Nanobody mutations at an acidic face of an iclR-type helix-turn-helix domain

An acidic protein surface poses a problem of desolvation. Its carboxylates are well served by water, and a binder that covers them must supply hydrogen bonds or countercharges in return, while also fitting the nonpolar patches between them. The target here, an HTH iclR-type domain-containing protein from Halobacteria, presented such a surface to a 117-residue nanobody. None of the binding described was measured; structures and outcomes alike came from computation.

Target sequence: MSETARQLSPCTRAQRDDELGCNPGQIIELLSDDDARAVFLSADEPTTVRELAAEHDLPLSTAYRKVDRLHESGLLTNLNRQSGETPAIYVRSADHVSVTYDEPIRIECVRNGKTLYCEH

Starting nanobody: QVQLVESGGGLVQAGGSLRLSCAASGITVSKYTMAWYRQDPGKQRALVARILIKGGADYDDSVKGRFTISRDNAKNTVHLQMNSLKPEDTAVYYCNAQNYRLGLNYWGQGTQVTVSS

A model of the two together, with the target as the first chain:
């Protein structure tokens, strides 16, 4: 792709075509879910829902639901959405995720040495 | 310098088989999503088969059960085994290497596959 590199929104920022606020509670809930957390952690390389389901011995429908929630929360990025190719390819949006329990609660996401935040 | 060099194309009768090979230099195929695309005249390239870094393979519905993508890390090559070929499979086939994390995308020059009835 000769275009400007796609802006990836680590964990909490919406892409340009969505107005999404970050949701620290949703992120914490997802990462406390054993299956969702395992899916997130294993998506360190581009992968599909089918590959994740097999890797984690999940029913395919369950894997779709976990991936959909992780993608909606910003924790997974769909890498081939613009091409229209199937199946969708996902990768986690952050190399590291940190939670600070303070007022407000703050999520830090690190991707390629850049830190982004989700507060409130 | 990165090069992807396809080979194994040619003319074959319907029902026959071909094995396409993609020799890579300048990259390690195990660190890339490797794929075969086809291009018909006047059309955009379309995905035929893809093998993910983690090893999962995806296929276009029209080739499932007939084509198999594989990766040989020792030889740094990717293959497309094409069985039960049909005239509709006639196209130029391109090897593709993509690293989504680094934003890298490389293409070969293509190899012609022609399936006669």
């Amino acid at each position: 792709m000769s275009e400007t590199a796609r802006q990836l929104s680590p964990c909490t920022r919406a892409q340009r075509d969505d107005e999404l606020g970050c949701n620290p509670g949703q992120i914490i809930e997802l990462l406390s879910d054993d299956d969702a957390r395992a899916v997130f952690l294993s998506a360190d390389e581009p992968t599909t829902v089918r590959e994740l389901a097999a890797e984690h011995d999940l029913p395919l429908s369950t894997a779709y639901r976990k991936v959909d929630r992780l993608h909606e929360s910003g924790l997974l990025t769909n890498l081939n959405r613009q091409s229209g190719e199937t199946p969708a390819i996902y990768v986690r949006s952050a190399d590291h995720v940190s939670v600070t329990y303070d007022e407000p609660i703050r999520i830090e996401c690190v991707r390629n040495g850049k830190t982004l935040y989700c507060e409130h | 310098q990165v090069q992807l060099v396809e080979s194994g194309g040619g003319l074959v009768q319907a029902g026959g088989s071909l094995r396409l090979s993609c020799a890579a230099s300048g990259i390690t195929v195990s660190k890339y999503t490797m794929a075969w695309y086809r291009q018909d005249p006047g059309k955009q390239r379309a995905l035929v088969a893809r093998i993910l870094i983690k090893g999962g393979a995806d296929y276009d519905d029209s080739v499932k059960g007939r084509f198999t993508i594989s990766r040989d890390n020792a030889k740094n090559t990717v293959h497309l085994q094409m069985n039960s070929l049909k005239p509709e499979d006639t196209a130029v086939y391109y090897c593709n290497a993509q690293n989504y994390r680094l934003g890298l995308n490389y293409w070969g020059q293509g190899t012609q596959v022609t399936v006669s009835s």

Residues were numbered sequentially along each chain, without an antibody numbering scheme. In the starting model, CDR2 lay against target E45, T47, E51 and E55, and CDR3 reached target D44, P46, L79 and I89. All mutations were in the nanobody, and each design was made from and compared with the running best, initially the starting sequence.

1. Y100→P replaced a CDR3 tyrosine that rested on target P46, L79 and I89. The design came out far behind in the prediction. No reliable complex was modelled, plausibly because proline both removed the broad ring and restricted the loop's backbone.

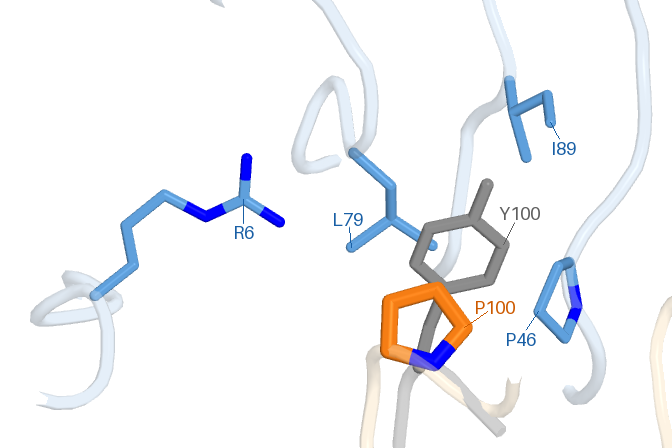
Y100→P laid onto the earlier pose near target P46, L79 and I89, with the old side chain gray, the new one orange and target residues blue. These views use one predicted model apiece and draw its polar contacts as dashes; the discussion ignores those that don't recur across predictions.

2. G55→L, G56→N, D58→G and R101→W were combined. Both glycines lay by target E51, the second hydrogen-bonding to it through its backbone; D58 touched target P87, and R101 bonded to the backbone of target D44. The set was predicted to be very harmful. Without a dependable pose, the loss could not be assigned to one mutation.

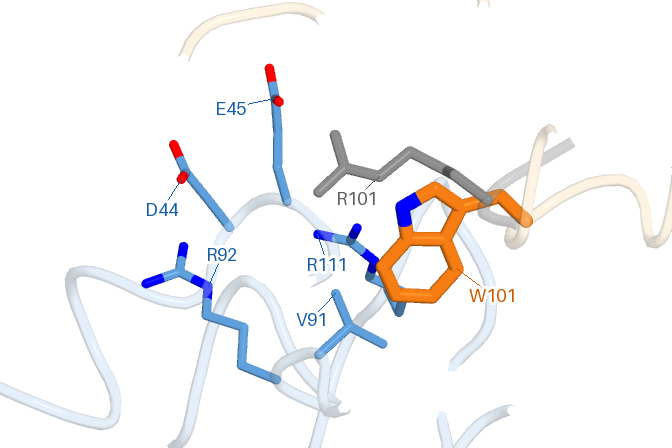
R101→W beside target D44, E45 and R111.

3. R50→M removed a CDR2 arginine that formed a salt bridge with target E85, bonded to the backbone of target P87 and touched target I89. The modelled interaction became much stronger, and this design became the running best. Methionine rested on target P87 and binder L52 gained contact with target E51, while binder Y37 lost its hold on target E85. The E85 contacts were evidently dispensable, perhaps because they barely repaid the cost of desolvation.

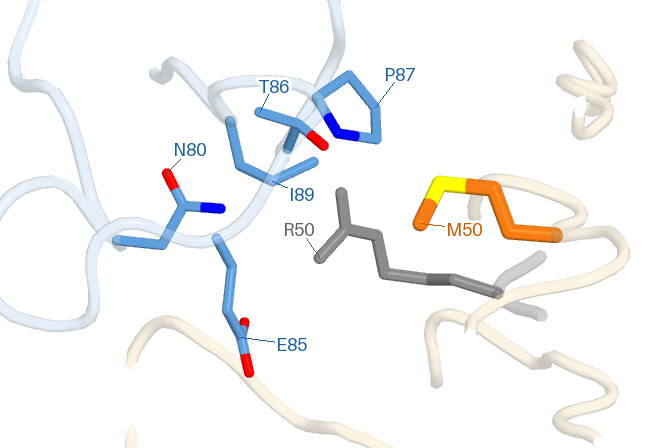
R50→M with target E85, P87 and I89.

4. G56→A, N99→S and R101→S came next. G56 bonded through its backbone to target E51, N99 had no stable partner, and R101 bonded to the backbone of target D44. The design came out ahead in the prediction, and all three were carried forward. In a shifted pose, both serines hydrogen-bonded to target E45, and A56 added packing against target E51. Binder G55 also bonded to E51, and binder L52 gained target P46 and I89. Small polar groups probably suited the E45 carboxylate, although no single mutation could be credited.

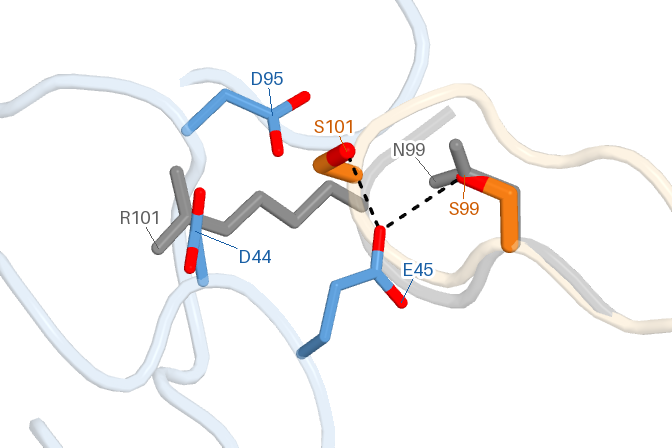
R101→S and N99→S near target D44 and E45, with the old binder laid onto the new pose.

5. L52→F, D58→E and S101→T each enlarged a contact residue. L52 sat on target P46, T47 and I89; D58 touched target N80 and I89; and S101 engaged target D44 and E45. The modelled interaction was much weaker. No trustworthy pose emerged, and crowding at any of these positions was a possible cause.

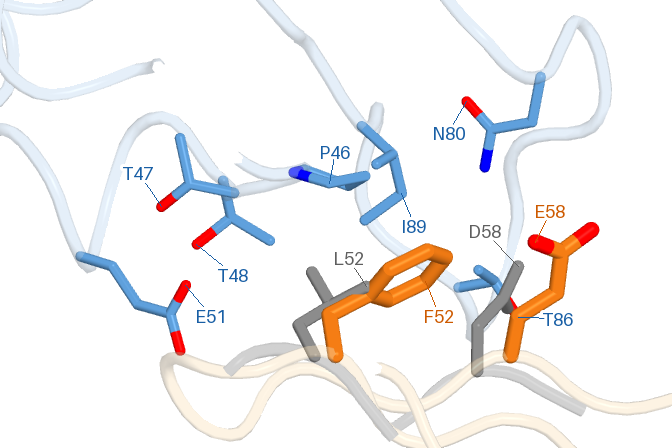
L52→F and D58→E among target P46, T47, N80 and I89.

6. L52→F was paired with I53→R, G55→K and S101→H. Besides the contacts of L52 and S101 just described, I53 lay against target E45 and the G55 backbone bonded to target E51. Prediction placed this design far behind. It gave no credible complex, which suggested that positive charge near glutamates could not make up for a disturbed fit.

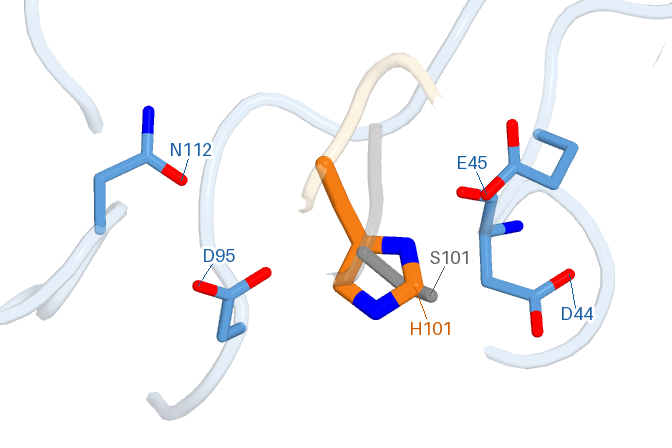
S101→H near target D44, E45 and D95.

7. A56→Y, Y100→T and S101→R altered three contacts: A56 with target E51, Y100 with target E45, P46, L79 and V91, and S101 with target D44 and E45. Together they were predicted to be harmless, and the running best stood. Y56 kept the backbone bond to E51 and reached target T48 and P87. T100 kept all its predecessor's partners except L79, while R101 retained only D44. Gains may have offset losses, but an aromatic ring at position 100 was apparently not essential.

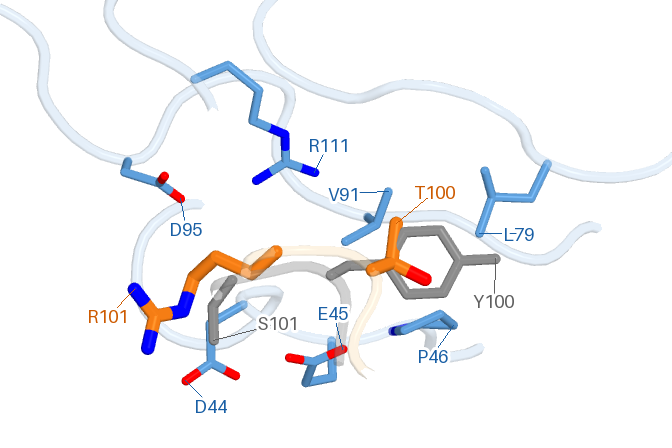
Y100→T and S101→R with target D44, E45, P46, L79 and V91.

8. I53→T, A56→G, S99→N and G103→N were made together. I53 and S99 contacted target E45, A56 contacted target E51, and G103 grazed target N112. The modelled interaction weakened greatly. The pose shifted, and although T53 bonded to E45, G56 hardly reached E51, neither asparagine found a lasting partner, and binder L52 left target P46 and I89. Undoing two mutations from design 4 had probably loosened that arrangement.

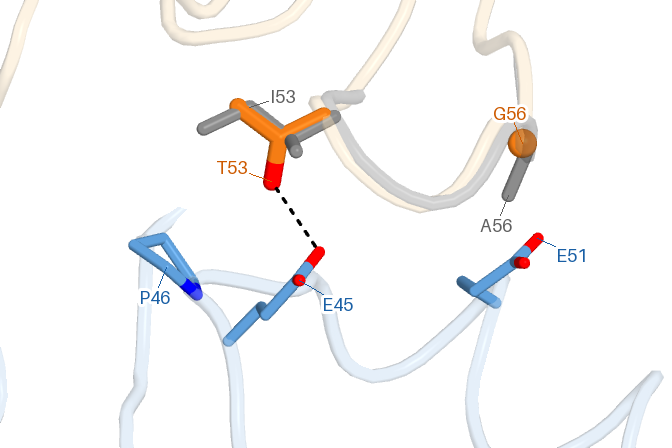
A56→G and I53→T near target E45, P46 and E51, with the old binder laid onto the new pose.

9. L52→F, G55→Y, D58→N and S101→N replaced residues that held, respectively, target P46, T47 and I89; E51; N80 and I89; and D44 and E45. The combination was predicted to be severely harmful. No pose could be trusted. Every design containing F52 had behaved this way, consistent with a snug leucine site, though the mutation was never tested alone.

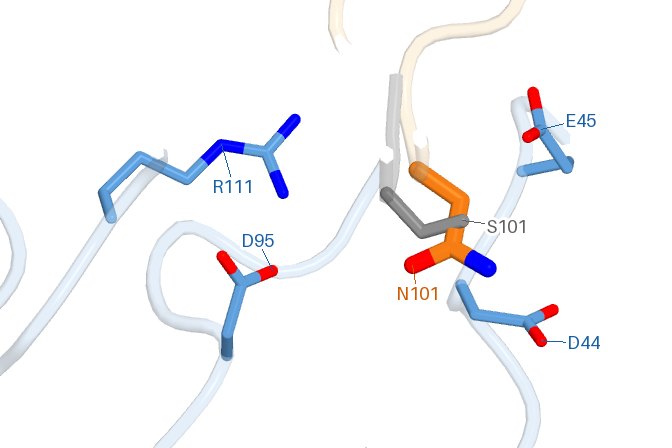
S101→N beside target D44 and E45.

10. M50→R, I53→T, A57→T and G103→K were introduced. M50 only brushed target I89, I53 lay on target E45, A57 had no regular contact, and G103 grazed target N112. The modelled interaction grew stronger, making this the running best. K103 formed a salt bridge with target D95 and rested on N112, despite the like charge of target R111 nearby. T53 still touched E45, T57 remained free, and R50 made only glancing contacts, without its former bridge to target E85. The lysine was the most visible gain, but its contribution was not isolated.

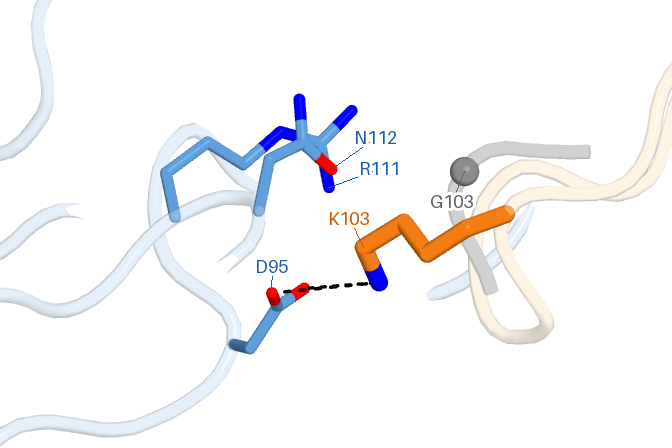
G103→K with target D95, R111 and N112.

11. T53→L, D58→H, Y100→S and L102→V followed. T53 touched target E45, D58 touched target I89, Y100 spanned target E45, P46, L79 and V91, and L102 barely reached E45. This design fell far behind in the prediction. The nanobody adopted a different pose, with L53 bonding to E45 through its backbone, H58 on target E51, V102 on L79 and S100 on V91 alone. Serine may have been too small to anchor CDR3, though the other mutations could also have moved it.

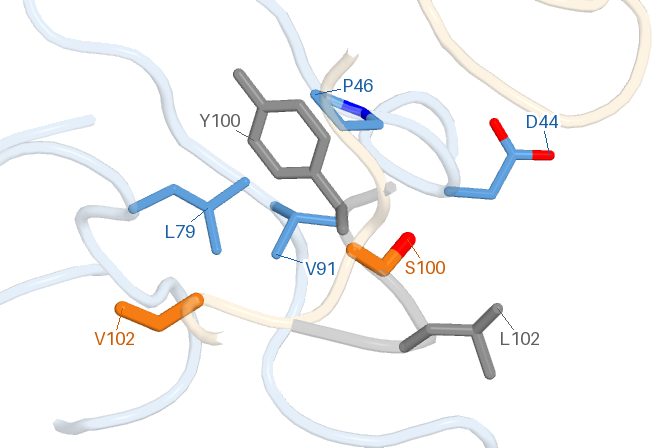
Y100→S and L102→V near target P46, L79 and V91, with the old binder laid onto the new pose.

12. G55→R changed only the glycine whose backbone bonded to target E51. The modelled interaction became weaker. Arginine lost that bond and scarcely touched the glutamate, despite its opposite charge. The turn probably needed a backbone shape that glycine adopts most easily, in keeping with the earlier designs carrying leucine, lysine or tyrosine there.

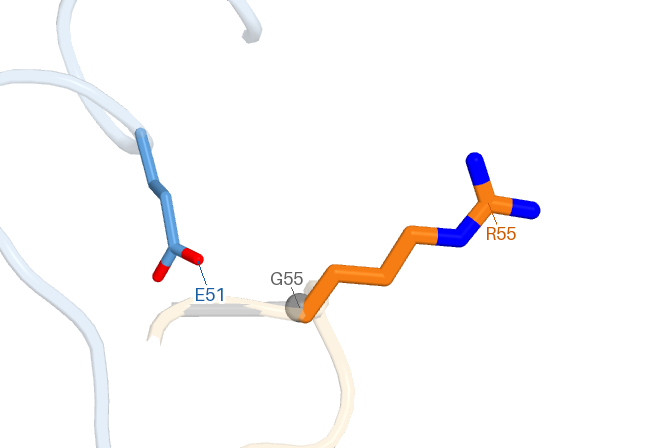
G55→R beside target E51.

13. A56→G, S99→R, Y100→F and K103→G were combined. A56 held target E51, S99 bonded to target E45, Y100 covered target P46, L79 and V91, and K103 paired with target D95. The design came out about level in the prediction and was not adopted. F100 kept all the tyrosine's contacts, suggesting that the hydroxyl was unnecessary, and G56 kept its backbone bond. The bonds from binder positions 55 and 99 and the D95 bridge were lost, however, and the contacts did not explain why this cost so little.

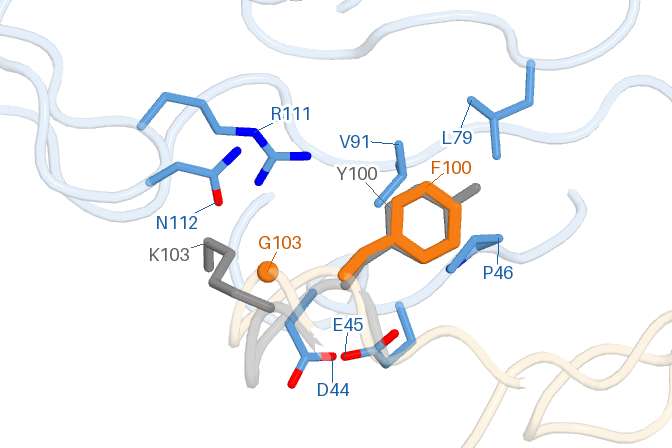
Y100→F and K103→G with target P46, L79, V91 and N112.

14. T33→F replaced a CDR1 threonine in faint contact with target P46. On its own, it was predicted to be highly harmful. No reliable pose remained; the ring probably had too little room between the target and the neighbouring binder loops.

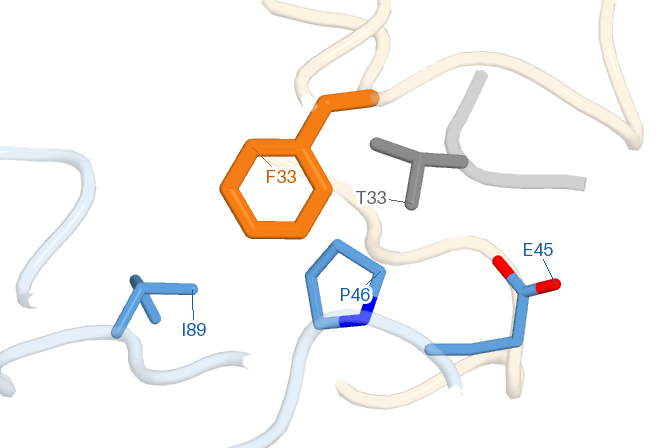
T33→F near target E45, P46 and I89.

15. L52→V, A56→P, Q98→N and S101→I were applied. L52 sat on target P46, T47 and I89, A56 bonded to target E51, Q98 skimmed target E45, and S101 bonded to E45. A much weaker interaction was modelled. There was no dependable structure to inspect, but proline lacks a backbone NH and isoleucine a hydroxyl, so donors to both glutamates were probably lost.

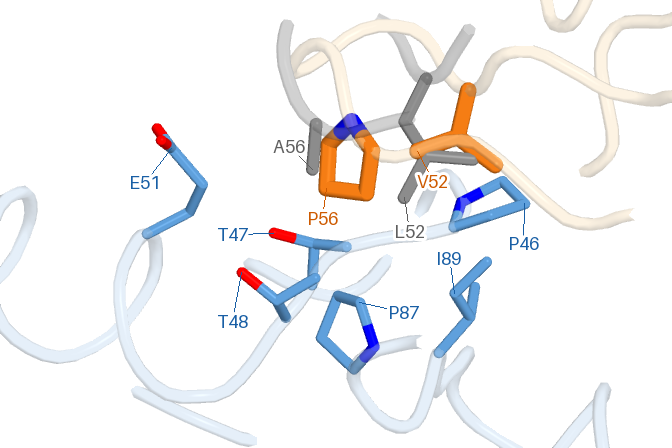
L52→V and A56→P among target P46, T47, E51 and I89.

16. K31→H exchanged a CDR1 lysine that only just reached target E45. The mutation was predicted to be harmless, and the running best was retained. Histidine made no persistent contact, as would fit a position at the edge of the interface.

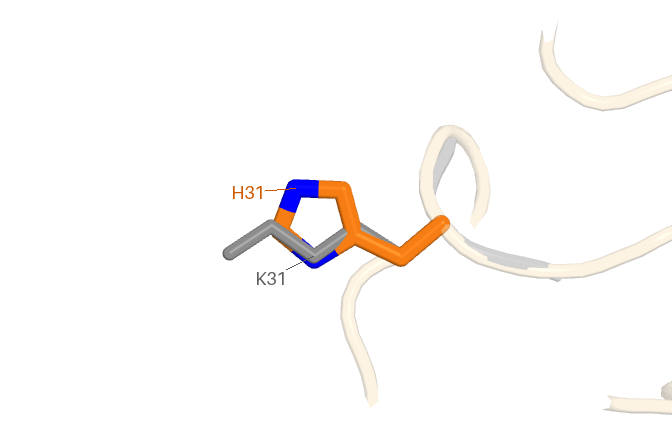
K31→H, with no target residue close enough to be drawn.

17. T53→N, A56→K and Y100→W altered residues lying on target E45, on target E51, and across target P46, L79 and V91, respectively. The design trailed far behind in the prediction. W100 preserved the tyrosine's contacts, but N53 and K56 made only slight ones. Binder L52, K54 and G55 also lost contacts with target T47, S42 and E51, respectively, so a loosened CDR2 was the likelier cause.

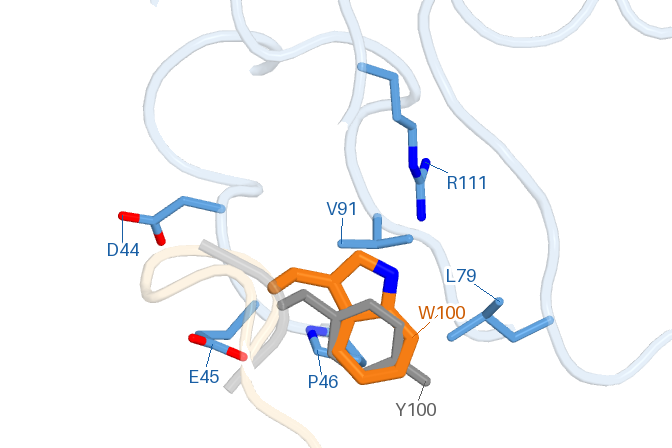
Y100→W with target E45, P46, L79 and V91.

18. T53→L, D58→H, S101→Y and K103→R were made together. T53 and S101 contacted target E45, D58 touched target I89, and K103 bridged to target D95. The set was predicted to be very harmful. L53 and H58 kept those contacts, but Y101 lost the side-chain bond to E45, R103 lost the bridge, and binder K64 lost a bond to target T86. These polar losses may have added up, although earlier designs had tolerated the first two separately.

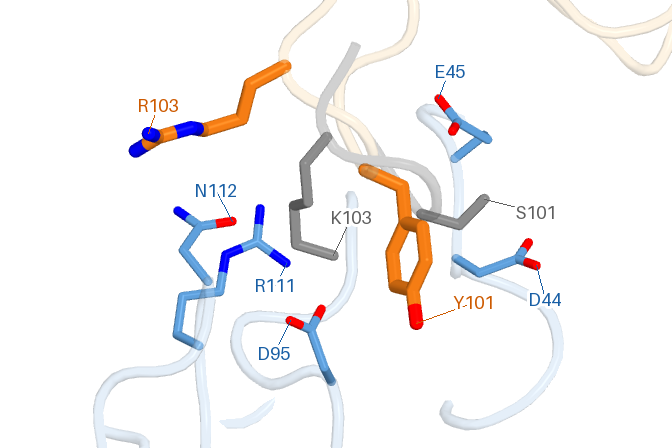
S101→Y and K103→R near target D44, E45, D95 and N112.

The overall best was design 10, which came out far ahead of the start in the prediction and had a confidently modelled interface. It differed from the start by I53→T, G56→A, A57→T, N99→S, R101→S and G103→K, with position 50 restored to arginine.

Final nanobody: QVQLVESGGGLVQAGGSLRLSCAASGITVSKYTMAWYRQDPGKQRALVARILTKGATDYDDSVKGRFTISRDNAKNTVHLQMNSLKPEDTAVYYCNAQSYSLKLNYWGQGTQVTVSS

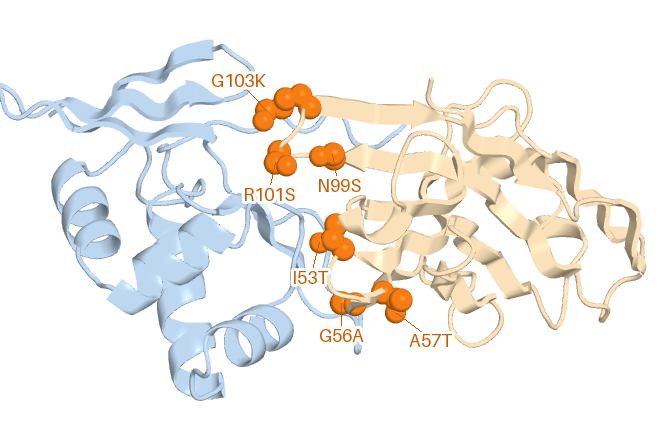
The whole final complex, with the target pale blue, the binder pale orange and the side chains that differ from the start as orange spheres.

The predictions favored a binder that met this target's carboxylates with well-placed hydrogen-bond donors and covered the nonpolar residues between them. In CDR2, that meant leucine at 52 on target P46, T47 and I89, threonine or isoleucine at 53 against target E45, and lysine at 54, never varied, reaching target S42 and E55. Glycine at 55 and alanine at 56 presented their backbones to target E51. In CDR3, serines at 99 and 101 bonded to target E45, tyrosine or phenylalanine at 100 covered target P46, L79 and V91, and lysine at 103 paired with target D95, although the serines and lysine were replaceable in some combinations.

The predictions most directly disfavored phenylalanine at binder position 33, arginine at 55 and proline at 100. Every replacement of binder L52 or D58 also fell far behind, though always alongside other mutations. Positive charge alone was no guide on this acidic surface: the models favored it where it reached a carboxylate without disturbing the fit of the loops.